# Design review: a minibinder for a Paraburkholderia DUF4376 protein

An aspartate on a loop of the target, a DUF4376 domain-containing protein from Paraburkholderia, presents a negative charge to the starting binder. Elsewhere the site mixes polar groups with methionine, valine and proline side chains. The binder is a helical miniprotein of 63 residues. All structures and binding outcomes described here come from computation, not measurement.

Target sequence: MTDYLNYTDVRNPVWADAGQRSIACLVKFAAFADYLPFTAMRDDPHAHGGEIFEACAAGTYGPVEQYVAPLLTPRDQYAAAIAQGIDVTCVATPALNATYGVSDADVSGISAEAQFVALYKAFTNGADTLPWPDADGQLHEFPDTETFMAFSKAAAQYASVCRQALAALQAGHPATFPSNVVML

Starting binder: MTEEERVEAASPMRKPLRAARRQNPDFRPTDAQLDALIDQHLGPDVSEEDRAFFKENLRAPYQ

The two are predicted to dock like this:
Amino acid sequence: MTDYLNYTDVRNPVWADAGQRSIACLVKFAAFADYLPFTAMRDDPHAHGGEIFEACAAGTYGPVEQYVAPLLTPRDQYAAAIAQGIDVTCVATPALNATYGVSDADVSGISAEAQFVALYKAFTNGADTLPWPDADGQLHEFPDTETFMAFSKAAAQYASVCRQALAALQAGHPATFPSNVVML
Amino acid sequence: MTEEERVEAASPMRKPLRAARRQNPDFRPTDAQLDALIDQHLGPDVSEEDRAFFKENLRAPYQ
């Protein structure tokens, strides 16, 4: 546990909140070849997080760039919520765990498959499982129609709530976009 | 941890793994890499039961 918690470098520190209680950066952990994104907090629950925060705040890795609040229109916020997709966890079939796209094209394809499943109790490919691409184009095998229908419901509900949040914001009412974390 | 808590905690740990796969399509996380992610996000005192859950769920899509 100790040696792979070690880090050798920190880059690109940026204040991650207006109150300057968190710093987003890239950290080189000994266990990884590449720098990883990391958010260090002033009151970080972990010692290495607090050490990184203090070192960054002291200027050890260069000046900490100022916090820049996103200035997004309601339409921009909606676009970002859709672009992030849904982060699916299926406890029974963890090979499905990935981020799936929920663009209009994605939802259209999901809905078409779901309609076929609802009518014929089978996948369009004639097989017992269905490959489906995640947001990065990687295929995941859905093990049965029940699991795919649960996925279809979650994707449709997320997209629908995002549209409702957009409509509320455009009407001048406060609204927040839903969590994209999905459990099947 | 509850099942719901585990799912919520696992979501942010996927981002570095996605980034690694985008750079190298053959990327497979090692035990050491998964332990580092879990310790980074949740600390070294994660129970062995919770750690096993995270390692299985983070690794499975890369098999």
């Amino acid at each position: 546990m100790t040696d792979y918690l070690n880090y050798t470098d920190v880059r690109n520190p940026v204040w991650a909140d207006a109150g300057q209680r968190s710093i987003a950066c890239l950290v080189k952990f000994a266990a990884f070849a590449d720098y990883l994104p990391f958010t260090a907090m002033r009151d970080d629950p972990h010692a290495h997080g607090g050490e990184i925060f203090e070192a960054c705040a002291a200027g050890t890795y260069g000046p900490v760039e100022q916090y820049v609040a996103p200035l997004l229109t309601p339409r921009d916020q909606y676009a970002a919520a859709i672009a992030q997709g849904i982060d699916v966890t299926c406890v029974a079939t963890p090979a499905l765990n990935a981020t799936y796209g929920v663009s209009d094209a994605d939802v259209s394809g999901i809905s078409a498959e779901a309609q076929f499943v609802a009518l014929y109790k089978a996948f369009t490919n004639g097989a017992d499982t269905l490959p489906w691409p995640d947001a990065d184009g990687q295929l995941h095998e859905f093990p049965d129609t029940e699991t795919f229908m649960a996925f279809s419901k979650a994707a449709a509900q997320y997209a629908s709530v995002c549209r409702q949040a957009l409509a509320a914001l455009q009407a001048g009412h406060p609204a927040t976009f839903p969590s994209n974390v999905v459990m099947l | 941890m509850t099942e719901e808590e585990r799912v919520e905690a696992a979501s942010p740990m996927r981002k570095p793994l996605r980034a690694a796969r985008r750079q190298n399509p053959d990327f497979r996380p090692t035990d050491a890499q998964l332990d580092a992610l879990i310790d980074q996000h949740l600390g070294p005192d994660v129970s062995e039961e919770d750690r096993a859950f995270f390692k299985e769920n983070l690794r499975a899509p890369y098999q």

The aspartate is target Asp136, which forms salt bridges with Arg18 and Arg22 on the binder's first helix. That helix also runs along target Asp87, Val88, Thr89, Val91, Val181 and Met183. The second helix and the loop after it meet a separate patch that includes target Tyr4, Phe29 and His46, while the third helix reaches target Pro94 and Asn97. Each trial mutates the baseline, meaning the best binder so far, and is compared with it.

## Trial 1: p.Glu3Phe

The mutation p.Glu3Phe underperforms the starting design in silico. Binder Glu3, early in the first helix, rests against target Val91 and Met183. An aromatic ring might seem suited to these nonpolar partners, but the variant cannot be placed reliably on the target. The ring may be too bulky or rigid for the spot. The baseline stays.

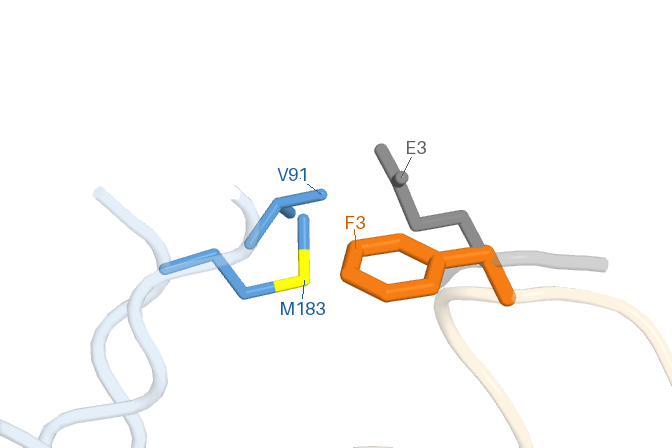
The p.Glu3Phe mutation beside target Val91 and Met183, with the old side chain in gray, the new one in orange and target residues in blue. Each close-up shows one of several predicted models, with close polar atoms joined by dashes; a bond that most other predictions lack is treated as absent in the text.

## Trial 2: p.Arg18Glu and p.Ala32Leu

Combining p.Arg18Glu with p.Ala32Leu gives a large predicted loss. In the baseline, binder Arg18 lies against target Thr99 and pairs with the charge of Asp136, while binder Ala32, in the second helix, only grazes target Tyr4. The variant has no dependable bound structure. Repulsion between the new glutamate and the aspartate is a plausible cause, but neither mutation is tested alone. Both are dropped.

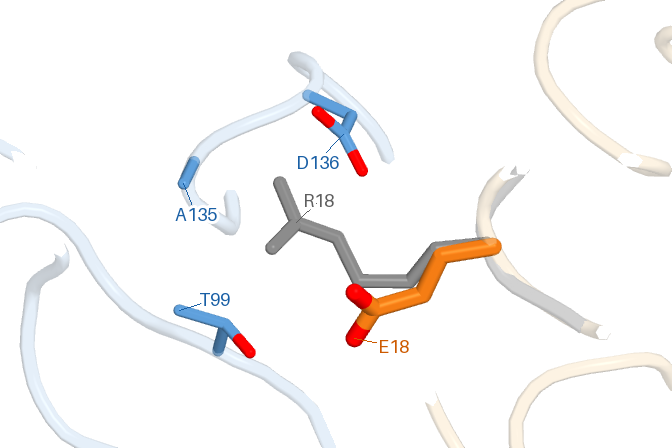
The p.Arg18Glu mutation with target Thr99, Ala135 and Asp136, the variant overlaid on the earlier design's pose.

## Trial 3: p.Glu3Leu

With p.Glu3Leu, computed binding goes up sharply. Binder Leu3 sits against target Val91 and Met183, just as the glutamate does. Since the partners are the same, the gain probably comes from chemistry: an aliphatic side chain covers a nonpolar patch without the cost of stripping water from a charge. Leu3 enters the baseline.

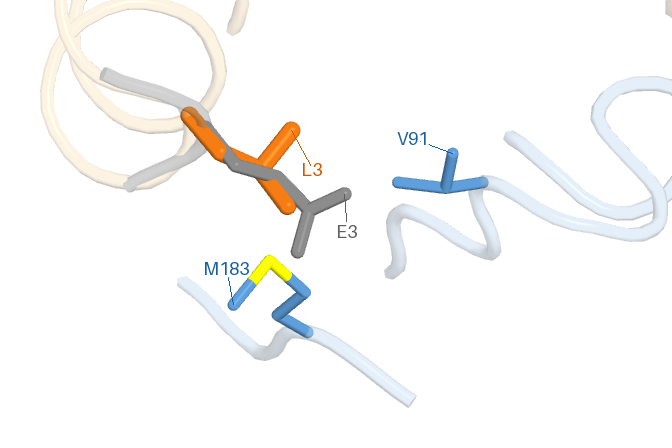
The p.Glu3Leu mutation beside target Val91 and Met183.

## Trial 4: p.Glu4Asp

The p.Glu4Asp variant is inferior by the score. Either acid at binder position 4 makes only glancing contact with target Met183, so the contacts do not explain the result. Aspartate's lower tendency to form helices may contribute. Glu4 is retained.

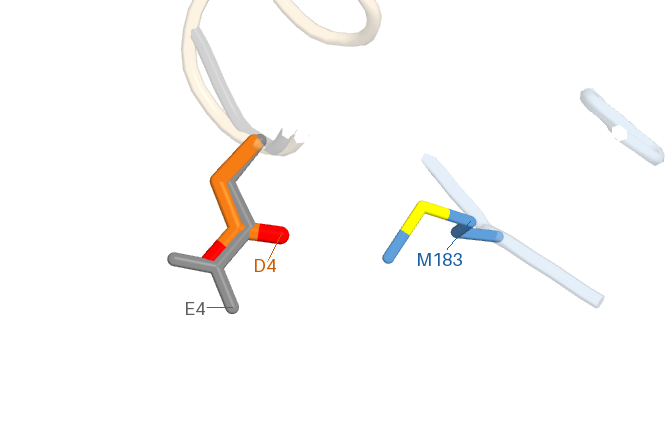
The p.Glu4Asp mutation near target Met183, the old binder overlaid on the new pose.

## Trial 5: p.Arg22Lys

The mutation p.Arg22Lys leaves computed binding about level. Binder Lys22 preserves the arginine's salt bridge to target Asp136 and also settles against that residue. Either positive side chain appears to serve at this point on the first helix, and the baseline keeps Arg22.

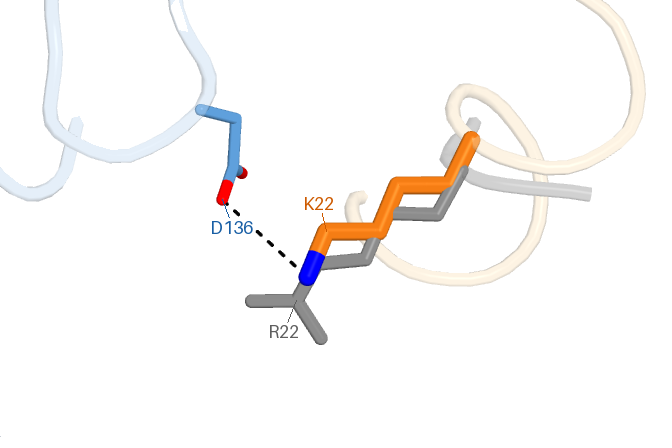
The p.Arg22Lys mutation beside target Asp136.

## Trial 6: p.Ala32Glu

A predicted gain follows p.Ala32Glu. Neither alanine nor glutamate at this second-helix position holds a lasting contact with the target. Elsewhere, binder Arg22 gains close packing with target Asp136. An indirect effect on the binder's shape or charge is possible, but the contacts offer no clear explanation. Glu32 is carried forward.

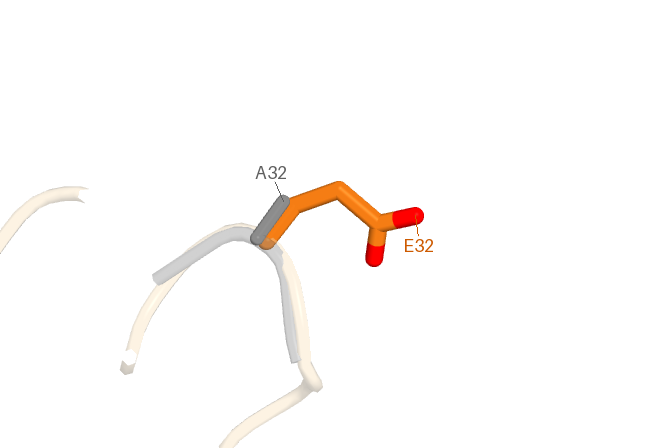
The p.Ala32Glu mutation, with no target residue close enough to be drawn.

## Trial 7: p.Leu3Lys

The modelled interaction gets much weaker with p.Leu3Lys. Binder Leu3 covers target Val91 and Met183, whereas the lysine variant yields no trustworthy placement. Taken with glutamate and phenylalanine, this suggests that the patch prefers an uncharged, aliphatic side chain of moderate size. Leu3 stays.

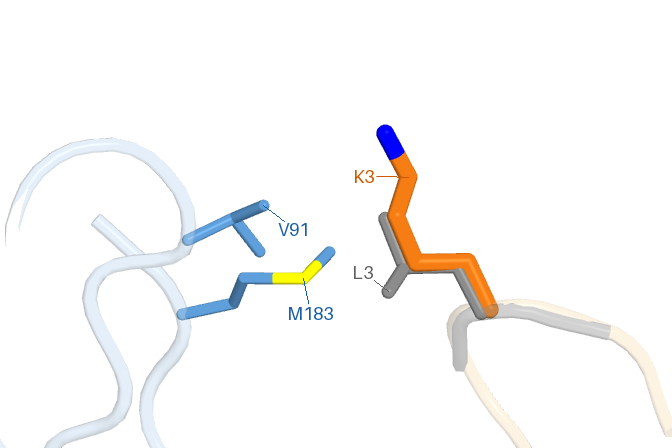
The p.Leu3Lys mutation with target Val91 and Met183, the variant overlaid on the earlier design's pose.

## Trial 8: p.Glu8Asp

By the score, p.Glu8Asp is about equal to the baseline. Binder Glu8, in the first helix, leans on target Val181, which the shorter aspartate hardly reaches. Meanwhile binder Val7 gains contact with target Met183. These changes may offset each other, or the contact at position 8 may count for little. The mutation is not kept.

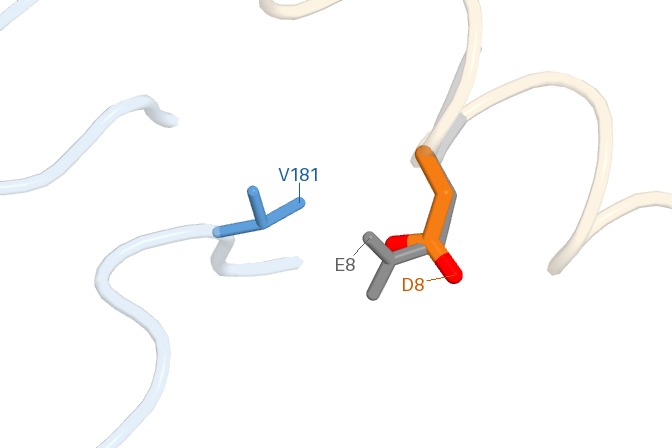
The p.Glu8Asp mutation near target Val181, the old binder overlaid on the new pose.

## Trial 9: p.Asn57Gln

The p.Asn57Gln variant outperforms the baseline in silico. Binder Asn57, in the third helix, hydrogen-bonds to target Asn97 through its own backbone. Gln57 keeps that bond and adds side-chain hydrogen bonds to target Asn97 and the backbone of Val91. The extra methylene probably gives the amide the reach it needs.

The first helix adjusts too. Binder Val7, Arg14 and Arg18 gain packing with target Met183, Asp87 and Asp136, respectively, while binder Leu3 leaves target Val91 and binder Arg14 loses its hydrogen bond to target Thr89. Gln57 joins the baseline.

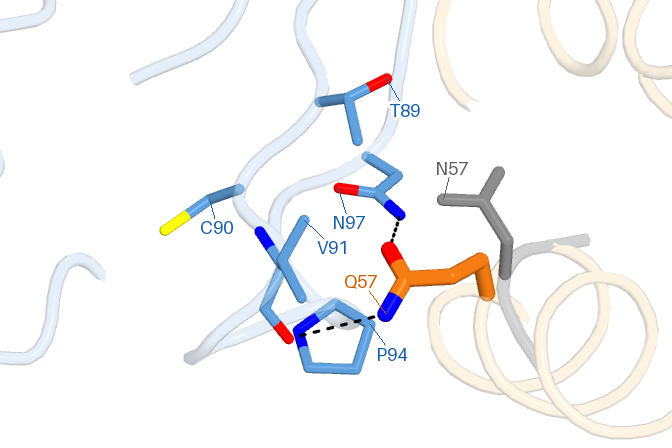
The p.Asn57Gln mutation among target Thr89, Cys90, Val91, Pro94 and Asn97.

## Trial 10: p.Arg21Tyr and p.Ala60Asn

Together, p.Arg21Tyr and p.Ala60Asn send computed binding far down. In the baseline, binder Arg21 on the first helix meets target Gln138, and binder Ala60 on the third sits against target Pro94. Neither replacement keeps a stable contact, and the binder shifts on the target.

Among the other changes, binder Pro61 loses its packing with target Pro94 and binder Arg18 with target Asp136, while binder Tyr62 picks up target Gln138. A larger, polar residue may fit poorly at position 60, but this trial cannot divide the loss between the mutations. Neither is kept.

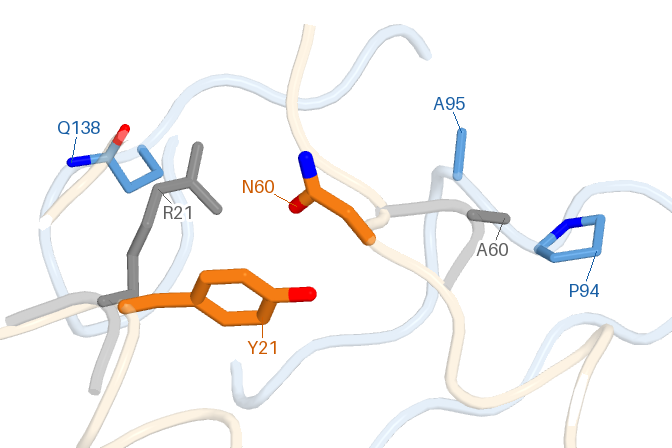
The p.Ala60Asn and p.Arg21Tyr mutations with target Pro94, Ala95 and Gln138.

## Trial 11: p.Glu8Ile and p.Pro61Tyr

The pair p.Glu8Ile and p.Pro61Tyr is far inferior by the score. Binder Ile8 only brushes target Val181, where the glutamate makes firm contact. Binder Pro61, in the third helix, nestles against target Pro94, Ala95 and Asn97, whereas Tyr61 lies against target Asn97, Ala98 and His140.

The binder moves, and its Gln57 loses the hydrogen bond to target Val91, although some first-helix contacts return. The large ring may displace the third helix, but a contribution from Ile8 cannot be excluded. The baseline is unchanged.

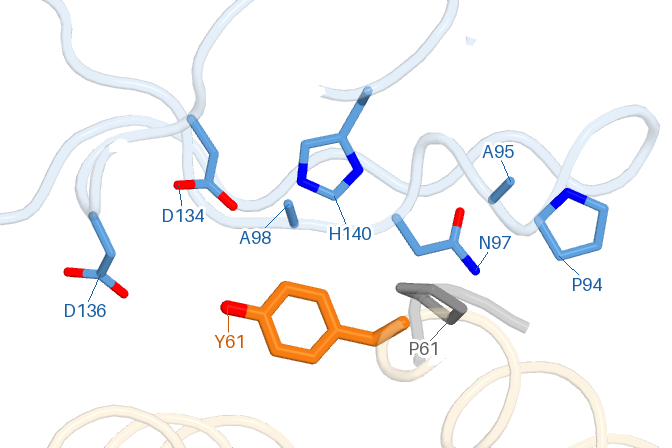
The p.Pro61Tyr mutation with target residues including Pro94, Ala95, Asn97, Ala98 and His140.

## Trial 12: p.Pro12Val and p.Arg22Asn

With p.Pro12Val and p.Arg22Asn, the modelled interaction gets stronger. Binder position 12 has no persistent target contact before or after, and binder Asn22 gives up the salt bridge and scarcely meets target Asp136. Nearby, binder Ser11 gains contact with target Val181, and binder Arg14 trades packing against target Asp87 for a hydrogen bond to Thr89.

Proline interrupts helical hydrogen bonding, so its removal may help the first helix settle onto the target, though neither mutation is isolated. The salt bridge from position 22 is evidently dispensable in this setting. Both mutations are carried forward.

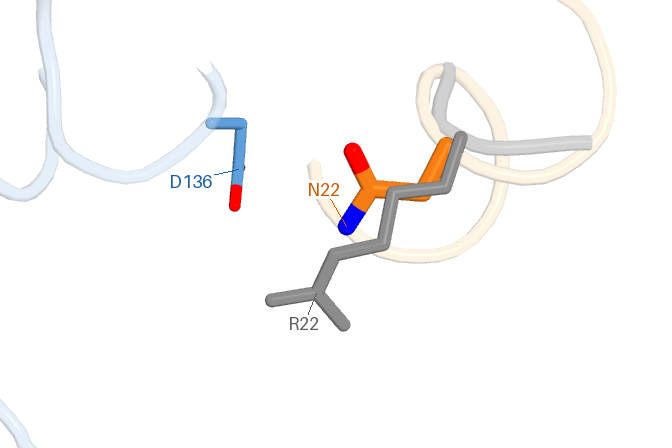
The p.Arg22Asn mutation near target Asp136.

## Trial 13: p.Gln57Asn

The reversion p.Gln57Asn brings a predicted loss. Binder Asn57 keeps the backbone and side-chain hydrogen bonds to target Asn97 and touches Pro94, but no longer bonds to the backbone of target Val91. Binder Phe53 also loses its contact with that valine. This supports the inference that glutamine's advantage lies in reaching target Val91. Gln57 remains.

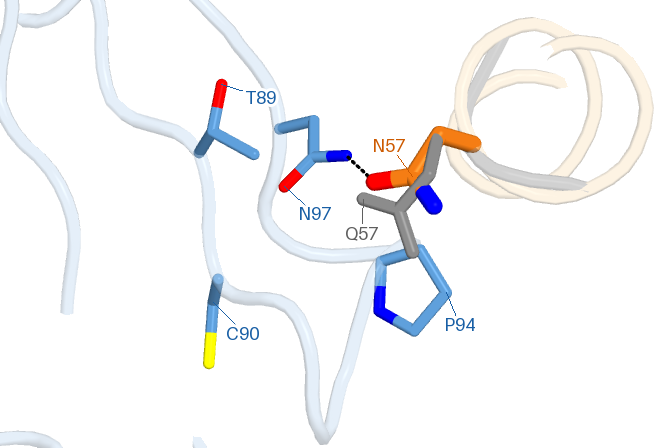
The p.Gln57Asn mutation with target Thr89, Cys90, Pro94 and Asn97, the old binder overlaid on the new pose.

## Trial 14: p.Arg21Tyr

On its own, p.Arg21Tyr underperforms in silico. In this baseline, binder Arg21 hydrogen-bonds to target Gln138, while tyrosine merely rests against it. The long, flexible donor seems better matched to the target's amide. The loss is smaller than in trial 10, which hints that p.Ala60Asn carries its own cost, although the baselines differ. Arg21 stays.

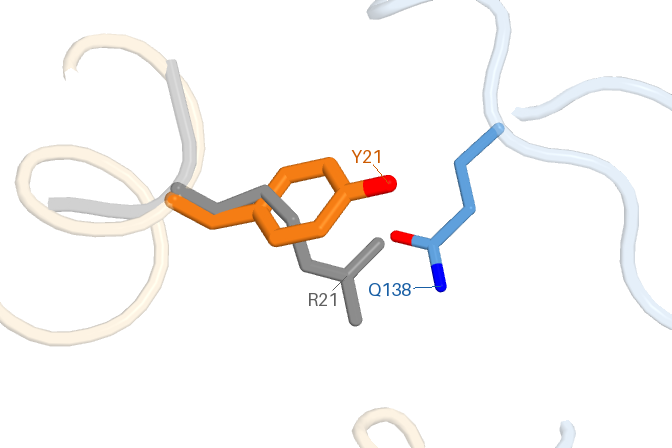
The p.Arg21Tyr mutation beside target Gln138.

## Trial 15: p.Pro61Met

Computed binding goes down steeply with p.Pro61Met. The close fit of binder Pro61 against target Pro94, Ala95 and Asn97 gives way to faint contacts with Pro94, Asn97 and His140. Binder Arg14 parts from target Asn97, and binder Gln57 again loses its bond to target Val91. As with tyrosine, a longer side chain appears unable to reproduce the fit of proline's compact ring. Pro61 is retained.

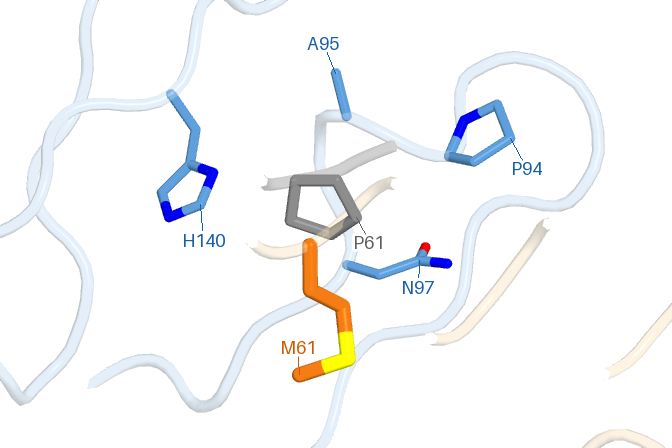
The p.Pro61Met mutation with target Pro94, Ala95, Asn97 and His140.

## Trial 16: p.Asn22Ala

The mutation p.Asn22Ala makes no clear predicted difference. Binder Asn22 only skims target Asp136, and alanine has no consistent target contact, so there seems to be little to lose. The baseline keeps Asn22.

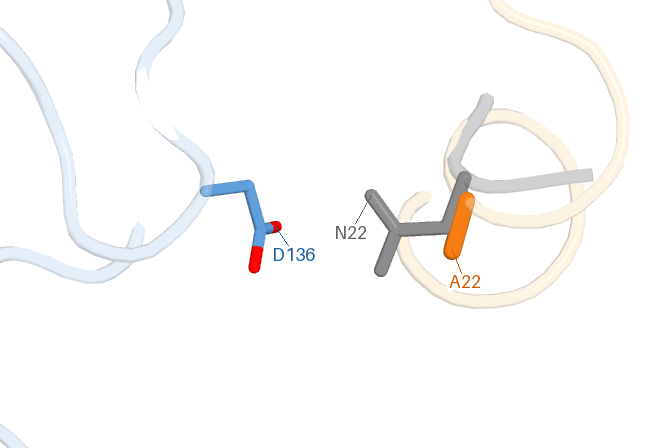
The p.Asn22Ala mutation near target Asp136.

## The design with p.Glu3Leu, p.Pro12Val, p.Arg22Asn, p.Ala32Glu and p.Asn57Gln

The best design overall is the one from trial 12. It is far superior to the start by the score, and its interface is predicted with confidence.

Final binder: MTLEERVEAASVMRKPLRAARNQNPDFRPTDEQLDALIDQHLGPDVSEEDRAFFKEQLRAPYQ

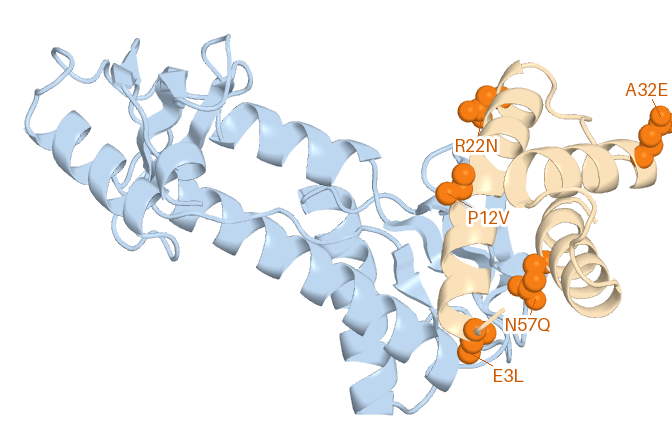
The whole final complex, with the target in pale blue, the binder in pale orange and the side chains that differ from the start as orange spheres.

The first and third helices carry this interface, and the second helix's initial contacts are absent. On the first helix, the predictions favor leucine at binder position 3, against target Met183, and arginine at 21, bonded to target Gln138. They are also consistent with keeping binder Arg18 opposite target Asp136, though it is changed only as part of a pair. Binder Val7 lies against target Thr89 and Met183, while binder Ser11 and Arg14 hydrogen-bond to the target strand from Asp87 to Thr89. No trial tests alternatives at those positions.

On the third helix, the predictions favor glutamine at binder position 57, long enough to reach the backbone of target Val91, and compact residues facing target Pro94: proline at 61 and, less certainly, alanine at 60. Binder position 22 tolerates several side chains, and position 8 accepts either acid. Away from the interface, binder Glu32 is favored for unclear reasons, as is Val12 when introduced with Asn22.

The predictions argue against a charged side chain or phenylalanine at binder position 3, aspartate at 4, tyrosine at 21, bulky replacements for Pro61 and, probably, an acid at 18 facing the target's aspartate.